Target, an Hpt domain-containing protein from Acetobacteraceae: MSAIDPEIAGQLATDLPRDVFRTIVQTFEVDLARLVSEMIAAVKANDLEEYRRGAHGLAGAAGAIGARDLERAARRAMDPKDQTPPVTMIRDIGSLAQAALTELSALAREG

Starting binder, a nanobody: QVQLQESGGGLVQAGGSLRLSCAASGNASSNDLMGWYRQAPGKEREFVAAITYNGNTFYADSVKGRFTISRDNAKNTVYLQMNSLKPEDTAVYYCASLNTRYWGQGTQVTVSS

The predicted pose of the binder on its target:
């Protein structure tokens, strides 16, 4: 249901000082936005290598913060055997990233 | 299952240095958010440092400028370089994979005056 796994978010909030938690969440917020922008640019440039490199980075960032649906989509995008067109994948990734960024922004404000 | 093994602890004089290592095995992922925690006798466990998959680092105020966390993803290993050690740094140090909720067994660091 939530874009950010609440068990992971709750554990991080419990196990980290509040200011460290806030800074980590803000860092991932910036990182996710940047990686999605890079993937969009790669799709527009028809640069499949850069698209898959961006997907690899996005999978890592999403996994670290518990954005599970985004992580799964990114892992599909990095897989050269997946035949989903990049333009279709980036639309799905964009939607999932928007949902994750909204939840991350909320988590950072509550800290 | 992820297994975390700490090493590098020991006895050191105040002002000295130690380097802790945390080797991850099992189903460990290079995208794990890794960290170090410590627990001194009679105190609650406290955060020391964390590092992301792409190398961003975070530190408790008490160790900033003295400790450096790093990672070698090819070896699936995280390091904590501890410089300018003080008796107050004496604790059991735990490695953790924060986003997968696995913890190591801990390694003792003792800083004598």

The site is mostly helical. The binder's framework and CDR3 meet the target's Gln11, Asp15 and Leu16, CDR2 lies along Thr23 to Asp31, and CDR1 and CDR3 reach the small target residues Gly60 and Ala64. Numbering is sequential along each chain, not an antibody scheme. All structures and binding effects here are computed, not measured.

Step 1 is Tyr59Gly in CDR2, where the tyrosine only grazes the target's Val20. The replacement is predicted to be harmless, but is not kept. Gly59 has no lasting contact, and the binder's Phe58 shifts from target Thr27 to Val20. The tyrosine probably contributes little.

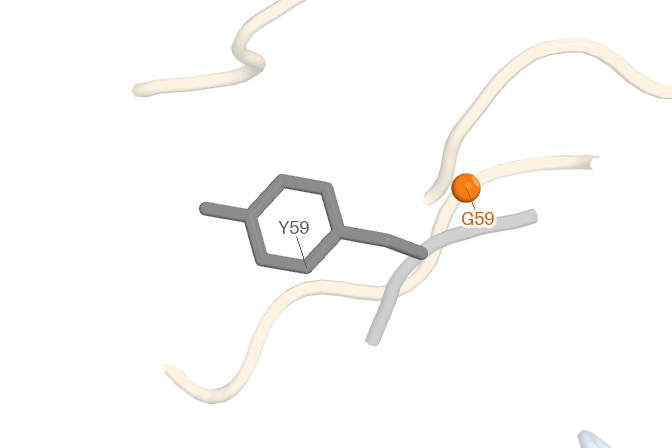
Tyr59Gly, with the old side chain gray and the new one orange; target residues, blue in close-ups, are too distant to appear. Here and below, any dashes link polar atoms that lie close in one sampled model; the discussion ignores those that don't recur across predictions.

Step 2, Leu98Trp, enlarges a CDR3 residue resting on the target's Leu16. By the model, this variant is less likely to bind. Trp98 reaches target Gln11, Leu12 and Leu16, but the binder's Arg101 loses Gln11, suggesting that the ring crowds its neighbors.

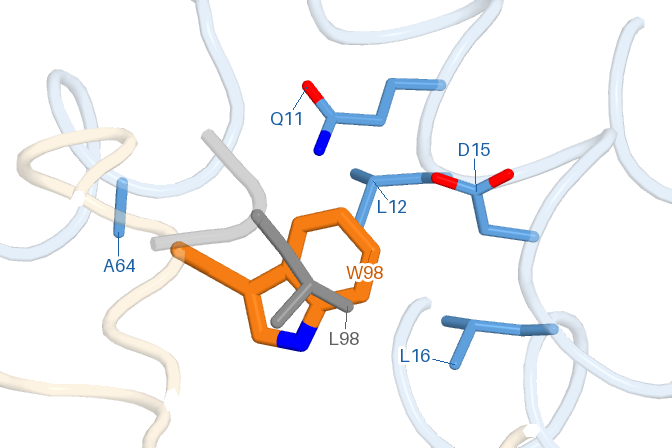
Leu98Trp with target Gln11, Leu12 and Leu16.

In step 3, Asn31Asp puts a charge on a CDR1 residue touching the target's Gly60. Predicted binding hardly changes, and the asparagine stays. The aspartate, nearly identical in shape, makes the same contact and apparently gains nothing from its charge.

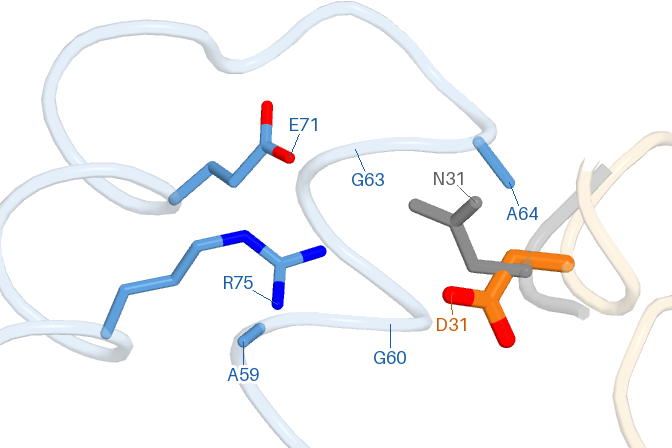
Asn31Asp with target Ala59, Gly60 and Gly63.

Step 4 makes Arg101Tyr in CDR3, where the arginine lies against the target's Gln11. This is predicted to destabilize the complex. Tyr101 only brushes Gln11, so a rigid, neutral ring seems a poor substitute for a flexible, positive side chain.

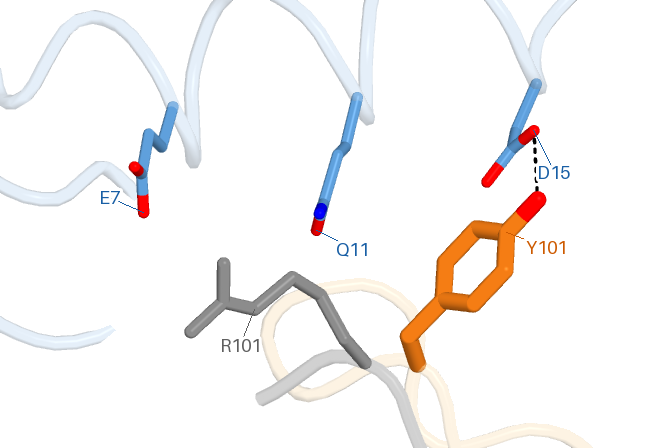
Arg101Tyr with target Glu7, Gln11 and Asp15.

Step 5, Leu98Asn, swaps the leucine on the target's Leu16 for a polar residue of similar size. The model makes this variant far less likely to bind. It cannot be placed reliably on the target, so its contacts are unknown. Loss of a hydrophobic anchor is a plausible cause.

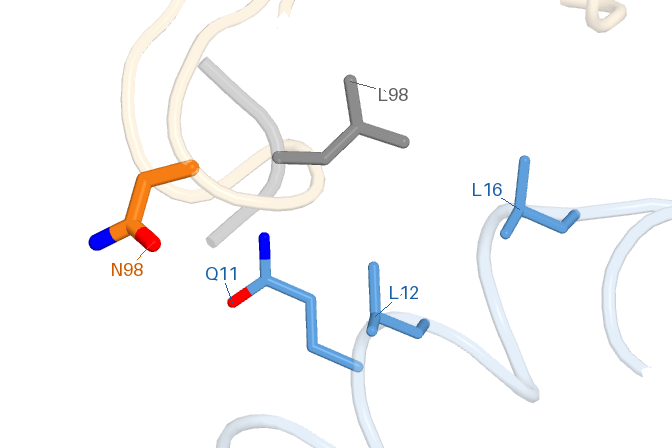
Leu98Asn, laid onto the earlier design's pose, with target Gln11, Leu12 and Leu16.

Step 6 is Ala28Glu, at a CDR1 position with no persistent target contact. The replacement is predicted to be helpful and enters the working design, the best so far and the base for further edits. Glu28 has no persistent partner either, so its contacts do not explain the gain.

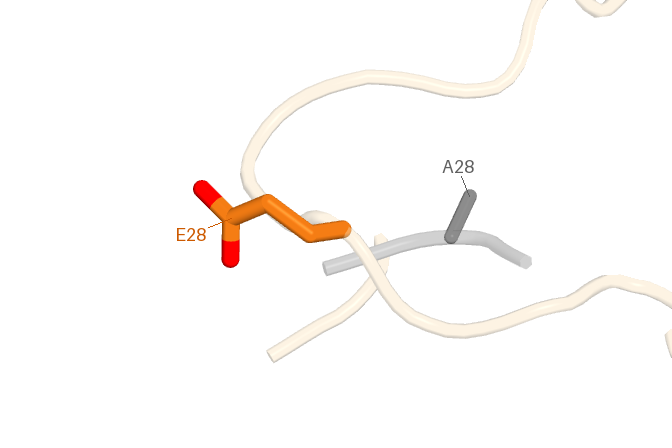
Ala28Glu, with the old binder laid onto the new pose and no target residue near enough to draw.

Step 7, Ser30Glu, adds an acid at another CDR1 position that stands clear of the target. The predicted effect is neutral, and the serine remains. Glu30 also finds no regular partner and probably faces solvent.

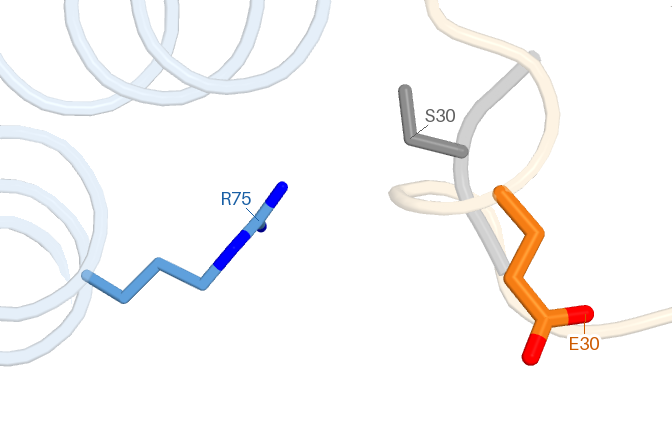
Ser30Glu with target Arg75.

In step 8, Arg101Thr shortens a side chain that now both touches the target's Gln11 and forms a salt bridge with Asp15. It is predicted to be harmful. Thr101 keeps Gln11 but cannot form the bridge, and the binder's Leu98 leaves target Leu16. As with tyrosine, the missing positive charge may be responsible.

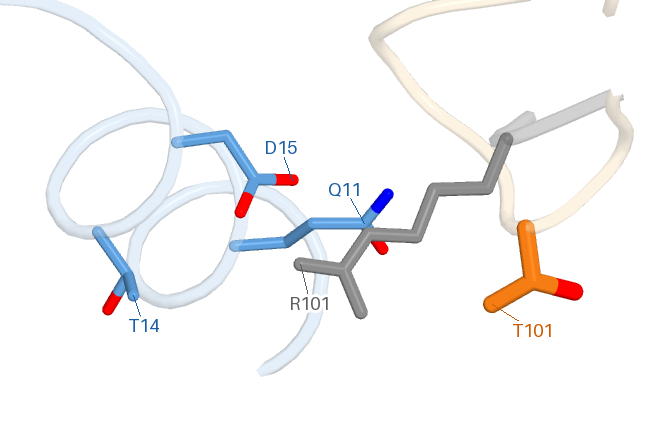
Arg101Thr with target Gln11, Thr14 and Asp15.

Step 9, Leu98Lys, places a charge where the leucine meets the target's Leu16. Binding is less likely, by the model. The nanobody adopts a different pose, with Lys98 just skimming target Asp15. A charged amine is costly to bury, which may disfavor the earlier arrangement.

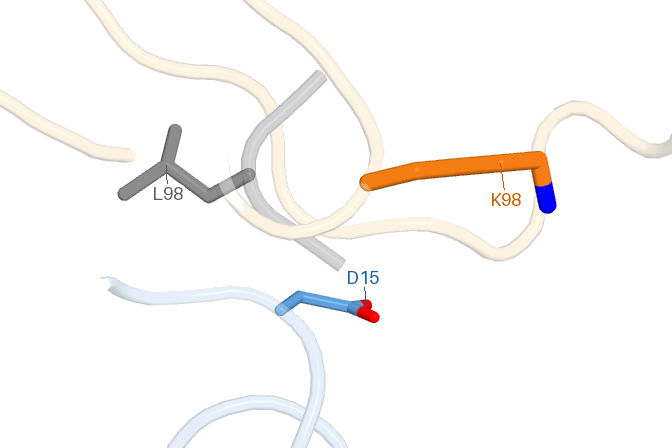
Leu98Lys with target Asp15, the old binder laid onto the new pose.

Step 10 combines Asp32Glu in CDR1 with Asn56Arg and Phe58Asn in CDR2. Asp32 lies on the target's Gly60, Gly63 and Ala64, near the like charge of Glu71. Asn56 touches target Thr27, and Phe58 covers target Thr23, Ile24 and Thr27. Together the replacements are predicted to destabilize the complex greatly. On the target, Glu32 meets Phe28, Gly60, Ala61 and Ala64, Arg56 keeps Thr27, and Asn58 reaches only Val20 and Thr23. Losing the aromatic ring may matter, but this step cannot separate the effects.

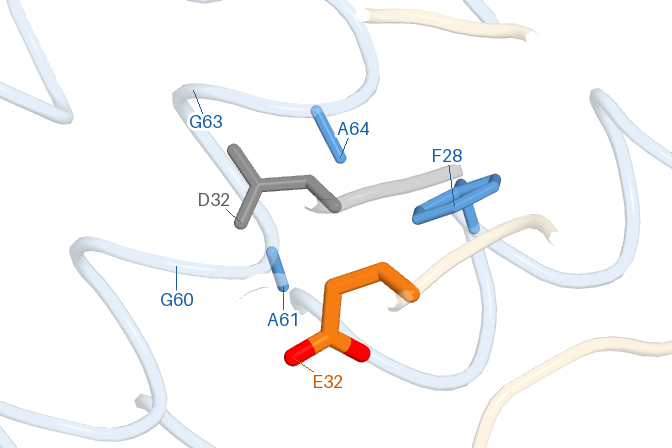
Asp32Glu with target Phe28, Gly60, Ala61 and Ala64.

Step 11 is Asn99Leu, at a CDR3 residue set against the target's Ala64. The replacement is predicted to be very harmful. Leu99 keeps Ala64 and adds target Leu12, but the binder's Asp32 comes away from target Gly60 and Ala64. A branched, nonpolar side chain here may disturb the contacts around it.

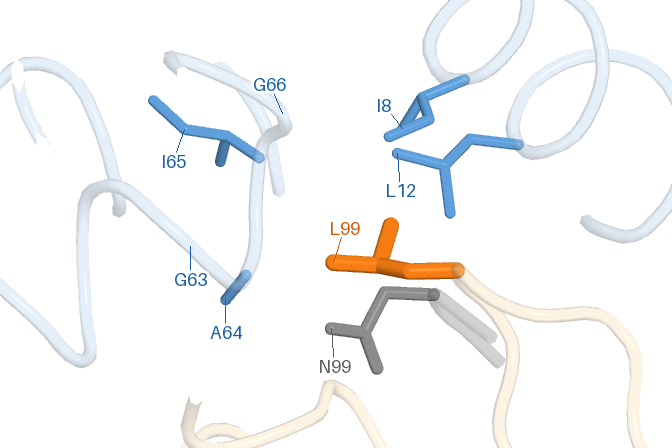
Asn99Leu with target Ile8, Leu12 and Ala64.

In step 12, Asn54Leu changes a CDR2 residue in only glancing contact with the target's Asp31, Leu35, Gly57 and Ala61. This is predicted to stabilize the complex, and the working design takes it up. Leu54 settles against target Asp31, probably filling this partly nonpolar spot better than the amide does.

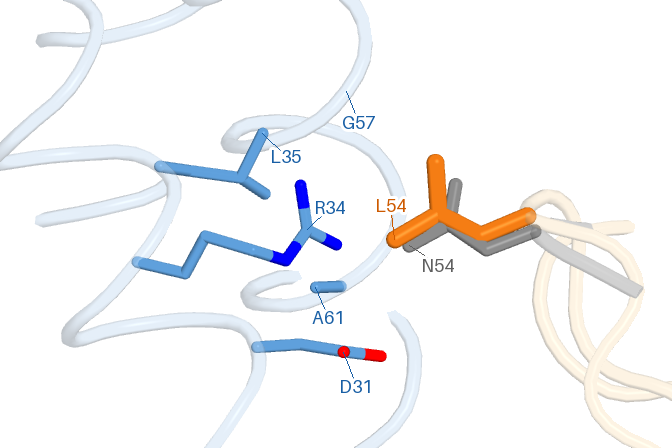
Asn54Leu with target Asp31, Leu35, Gly57 and Ala61.

Step 13, Ser29Trp, enlarges a CDR1 residue at the fringe of the target's Glu71 and Arg75. The variant is about as likely to bind, by the model, and is set aside. Trp29 leans on Arg75, a contact perhaps too exposed to add much.

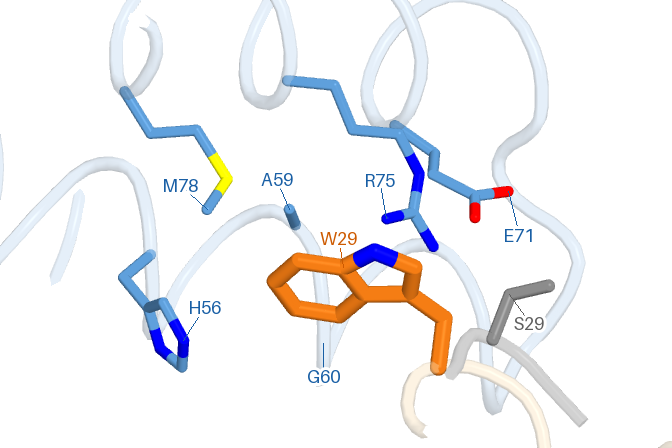
Ser29Trp with target Glu71, Arg75 and Met78.

Step 14 makes Phe58Asn alone, removing the ring that spans the target's Thr23, Ile24 and Thr27. The prediction is a less stable complex. Asn58 touches target Val20 and Thr23 but misses Ile24 and Thr27. This helix face seems to prefer a broad nonpolar partner, which may account for part of step 10.

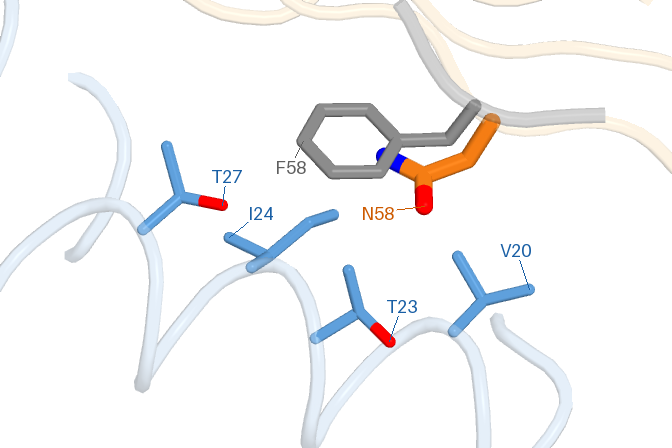
Phe58Asn with target Val20, Thr23, Ile24 and Thr27.

Step 15 repeats Asn99Leu with Leu54 now present, the asparagine still lying on the target's Ala64. It is predicted to be harmful. Leu99 contacts target Ile8 and Ala64, while the binder's Arg101 loses its salt bridge to target Asp15. Again, leucine appears to gain a local contact at a cost elsewhere.

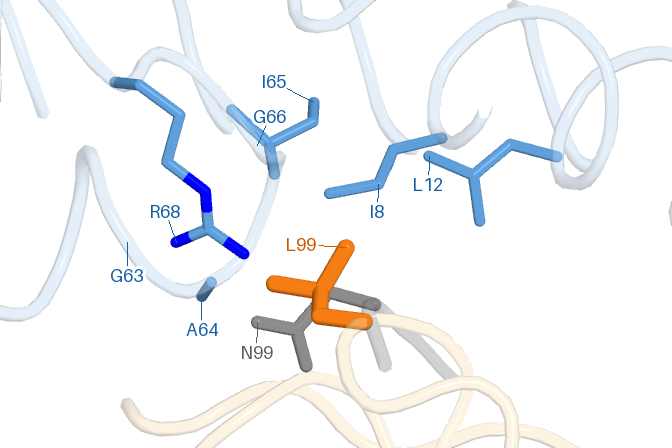
Asn99Leu with target Ile8, Gly63, Ala64 and Arg68.

Step 16 brings Leu98Lys to the same working design, where the leucine still rests on the target's Leu16. By the model, binding becomes far less likely. Lys98 holds no lasting contact, and the binder's Tyr37 loses its hydrogen bond to the backbone of target Asp15. Binder Asn99 and Arg101 also leave target Ala64 and Gln11, respectively, suggesting that Leu98 helps seat this whole region.

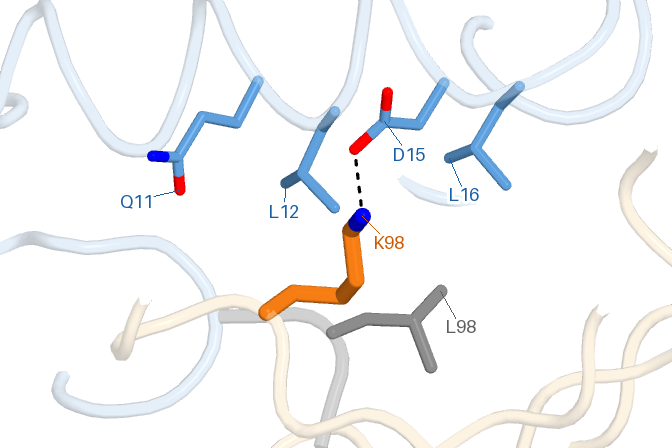
Leu98Lys with target Gln11, Leu12, Asp15 and Leu16.

In step 17, Asp32Tyr replaces the CDR1 acid lying over the target's Gly60 and Ala64. The model finds the variant more likely to bind, and it becomes the working design. Tyr32 keeps those contacts and adds target Phe28 and Ala61, while the binder's Glu28 meets target His56. Glycine and alanine leave a shallow, uncharged surface that probably suits a flat ring better than a carboxylate.

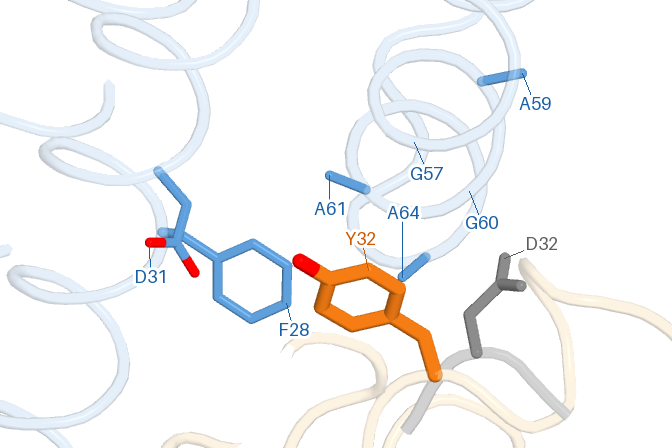
Asp32Tyr with target Phe28, Gly60, Ala61 and Ala64.

Step 18 combines Asn31Leu, Asn56Ser and Asn99Arg. The binder's Asn31 now has no regular partner, Asn56 touches target Thr27, and Asn99 lies on target Ala64 and hydrogen-bonds to its backbone. The set is predicted to be helpful and is carried forward. Leu31 stays clear of the target, and Ser56 scarcely reaches Thr27. Arg99 contacts target Ile8 and Ala64 and hydrogen-bonds to the Gly63 backbone. Elsewhere, the binder gains hydrogen bonds from Ser29 to target Glu71 and from Tyr32 to target Asp31, and its Leu33 meets target Phe28. Arginine's long stem and polar tip may suit this spot, but no single replacement can be credited.

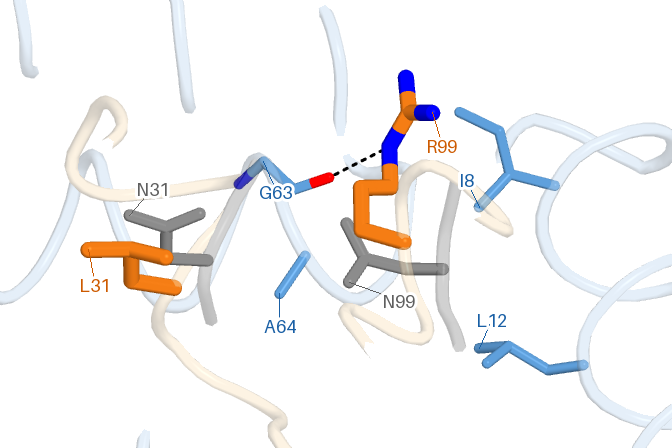
Asn99Arg and Asn31Leu with target Ile8, Leu12, Gly63 and Ala64.

Step 19, Leu98Ile, reshapes the side chain now touching the target's Leu12 and Leu16. The change is predicted to be harmless, and the working design keeps leucine. Ile98 trades those contacts for a hydrogen bond from its backbone to target Gln11. Similar size and hydrophobicity probably explain the tolerance.

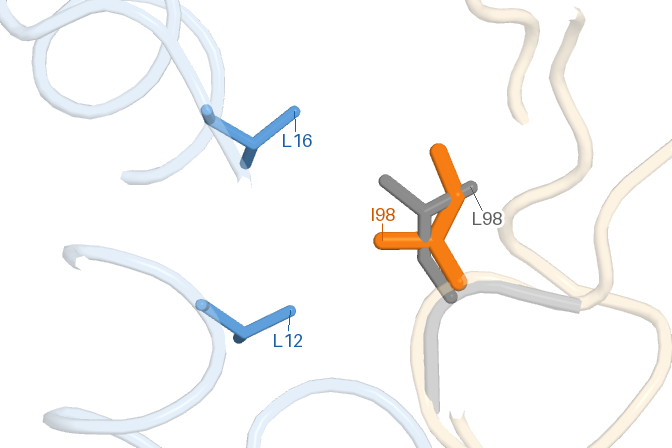
Leu98Ile with target Leu12 and Leu16.

The best design overall carries Ala28Glu, Asn31Leu, Asp32Tyr, Asn54Leu, Asn56Ser and Asn99Arg. By the model, it is far more likely to bind than the starting nanobody, and its interface is predicted with confidence.

Final binder: QVQLQESGGGLVQAGGSLRLSCAASGNESSLYLMGWYRQAPGKEREFVAAITYLGSTFYADSVKGRFTISRDNAKNTVYLQMNSLKPEDTAVYYCASLRTRYWGQGTQVTVSS

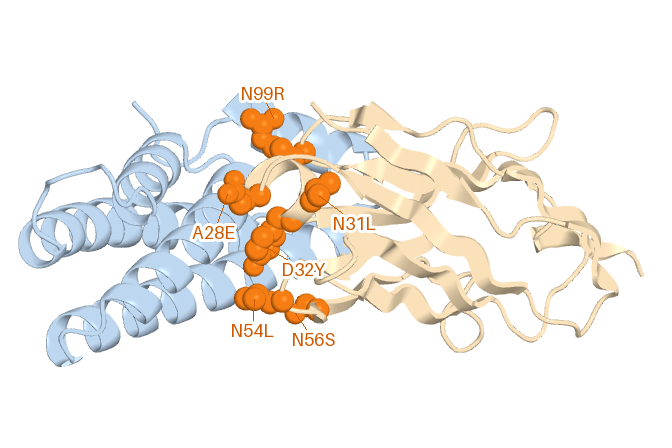
The whole final complex, with the target pale blue, the binder pale orange and side chains that differ from the start as orange spheres.

The predictions favor a binder that covers this target's nonpolar surfaces with side chains of matching shape. That means a medium aliphatic residue at binder position 98 by target Leu12 and Leu16, an aromatic ring at 58 across target Thr23, Ile24 and Thr27, tyrosine at 32 over target Phe28 and the glycine and alanine patch, and leucine at 54 by target Asp31 and Leu35. Framework residues Tyr37 and Phe47, untested here, meet the target from Asp15 to Val20.

Around this core, the predictions favor complementary polar groups. The binder's Arg101 pairs with target Asp15, and in the final complex its Glu28 bonds to target His56 and Arg75. Arginine at binder position 99 reaches the target's backbone, though its support comes only from a combined step. Binder positions 29, 30, 31 and 59 tolerate the replacements tried. The predicted liabilities are a polar, charged or very bulky residue at 98, a small polar one at 58, leucine at 99, and loss of the arginine at 101.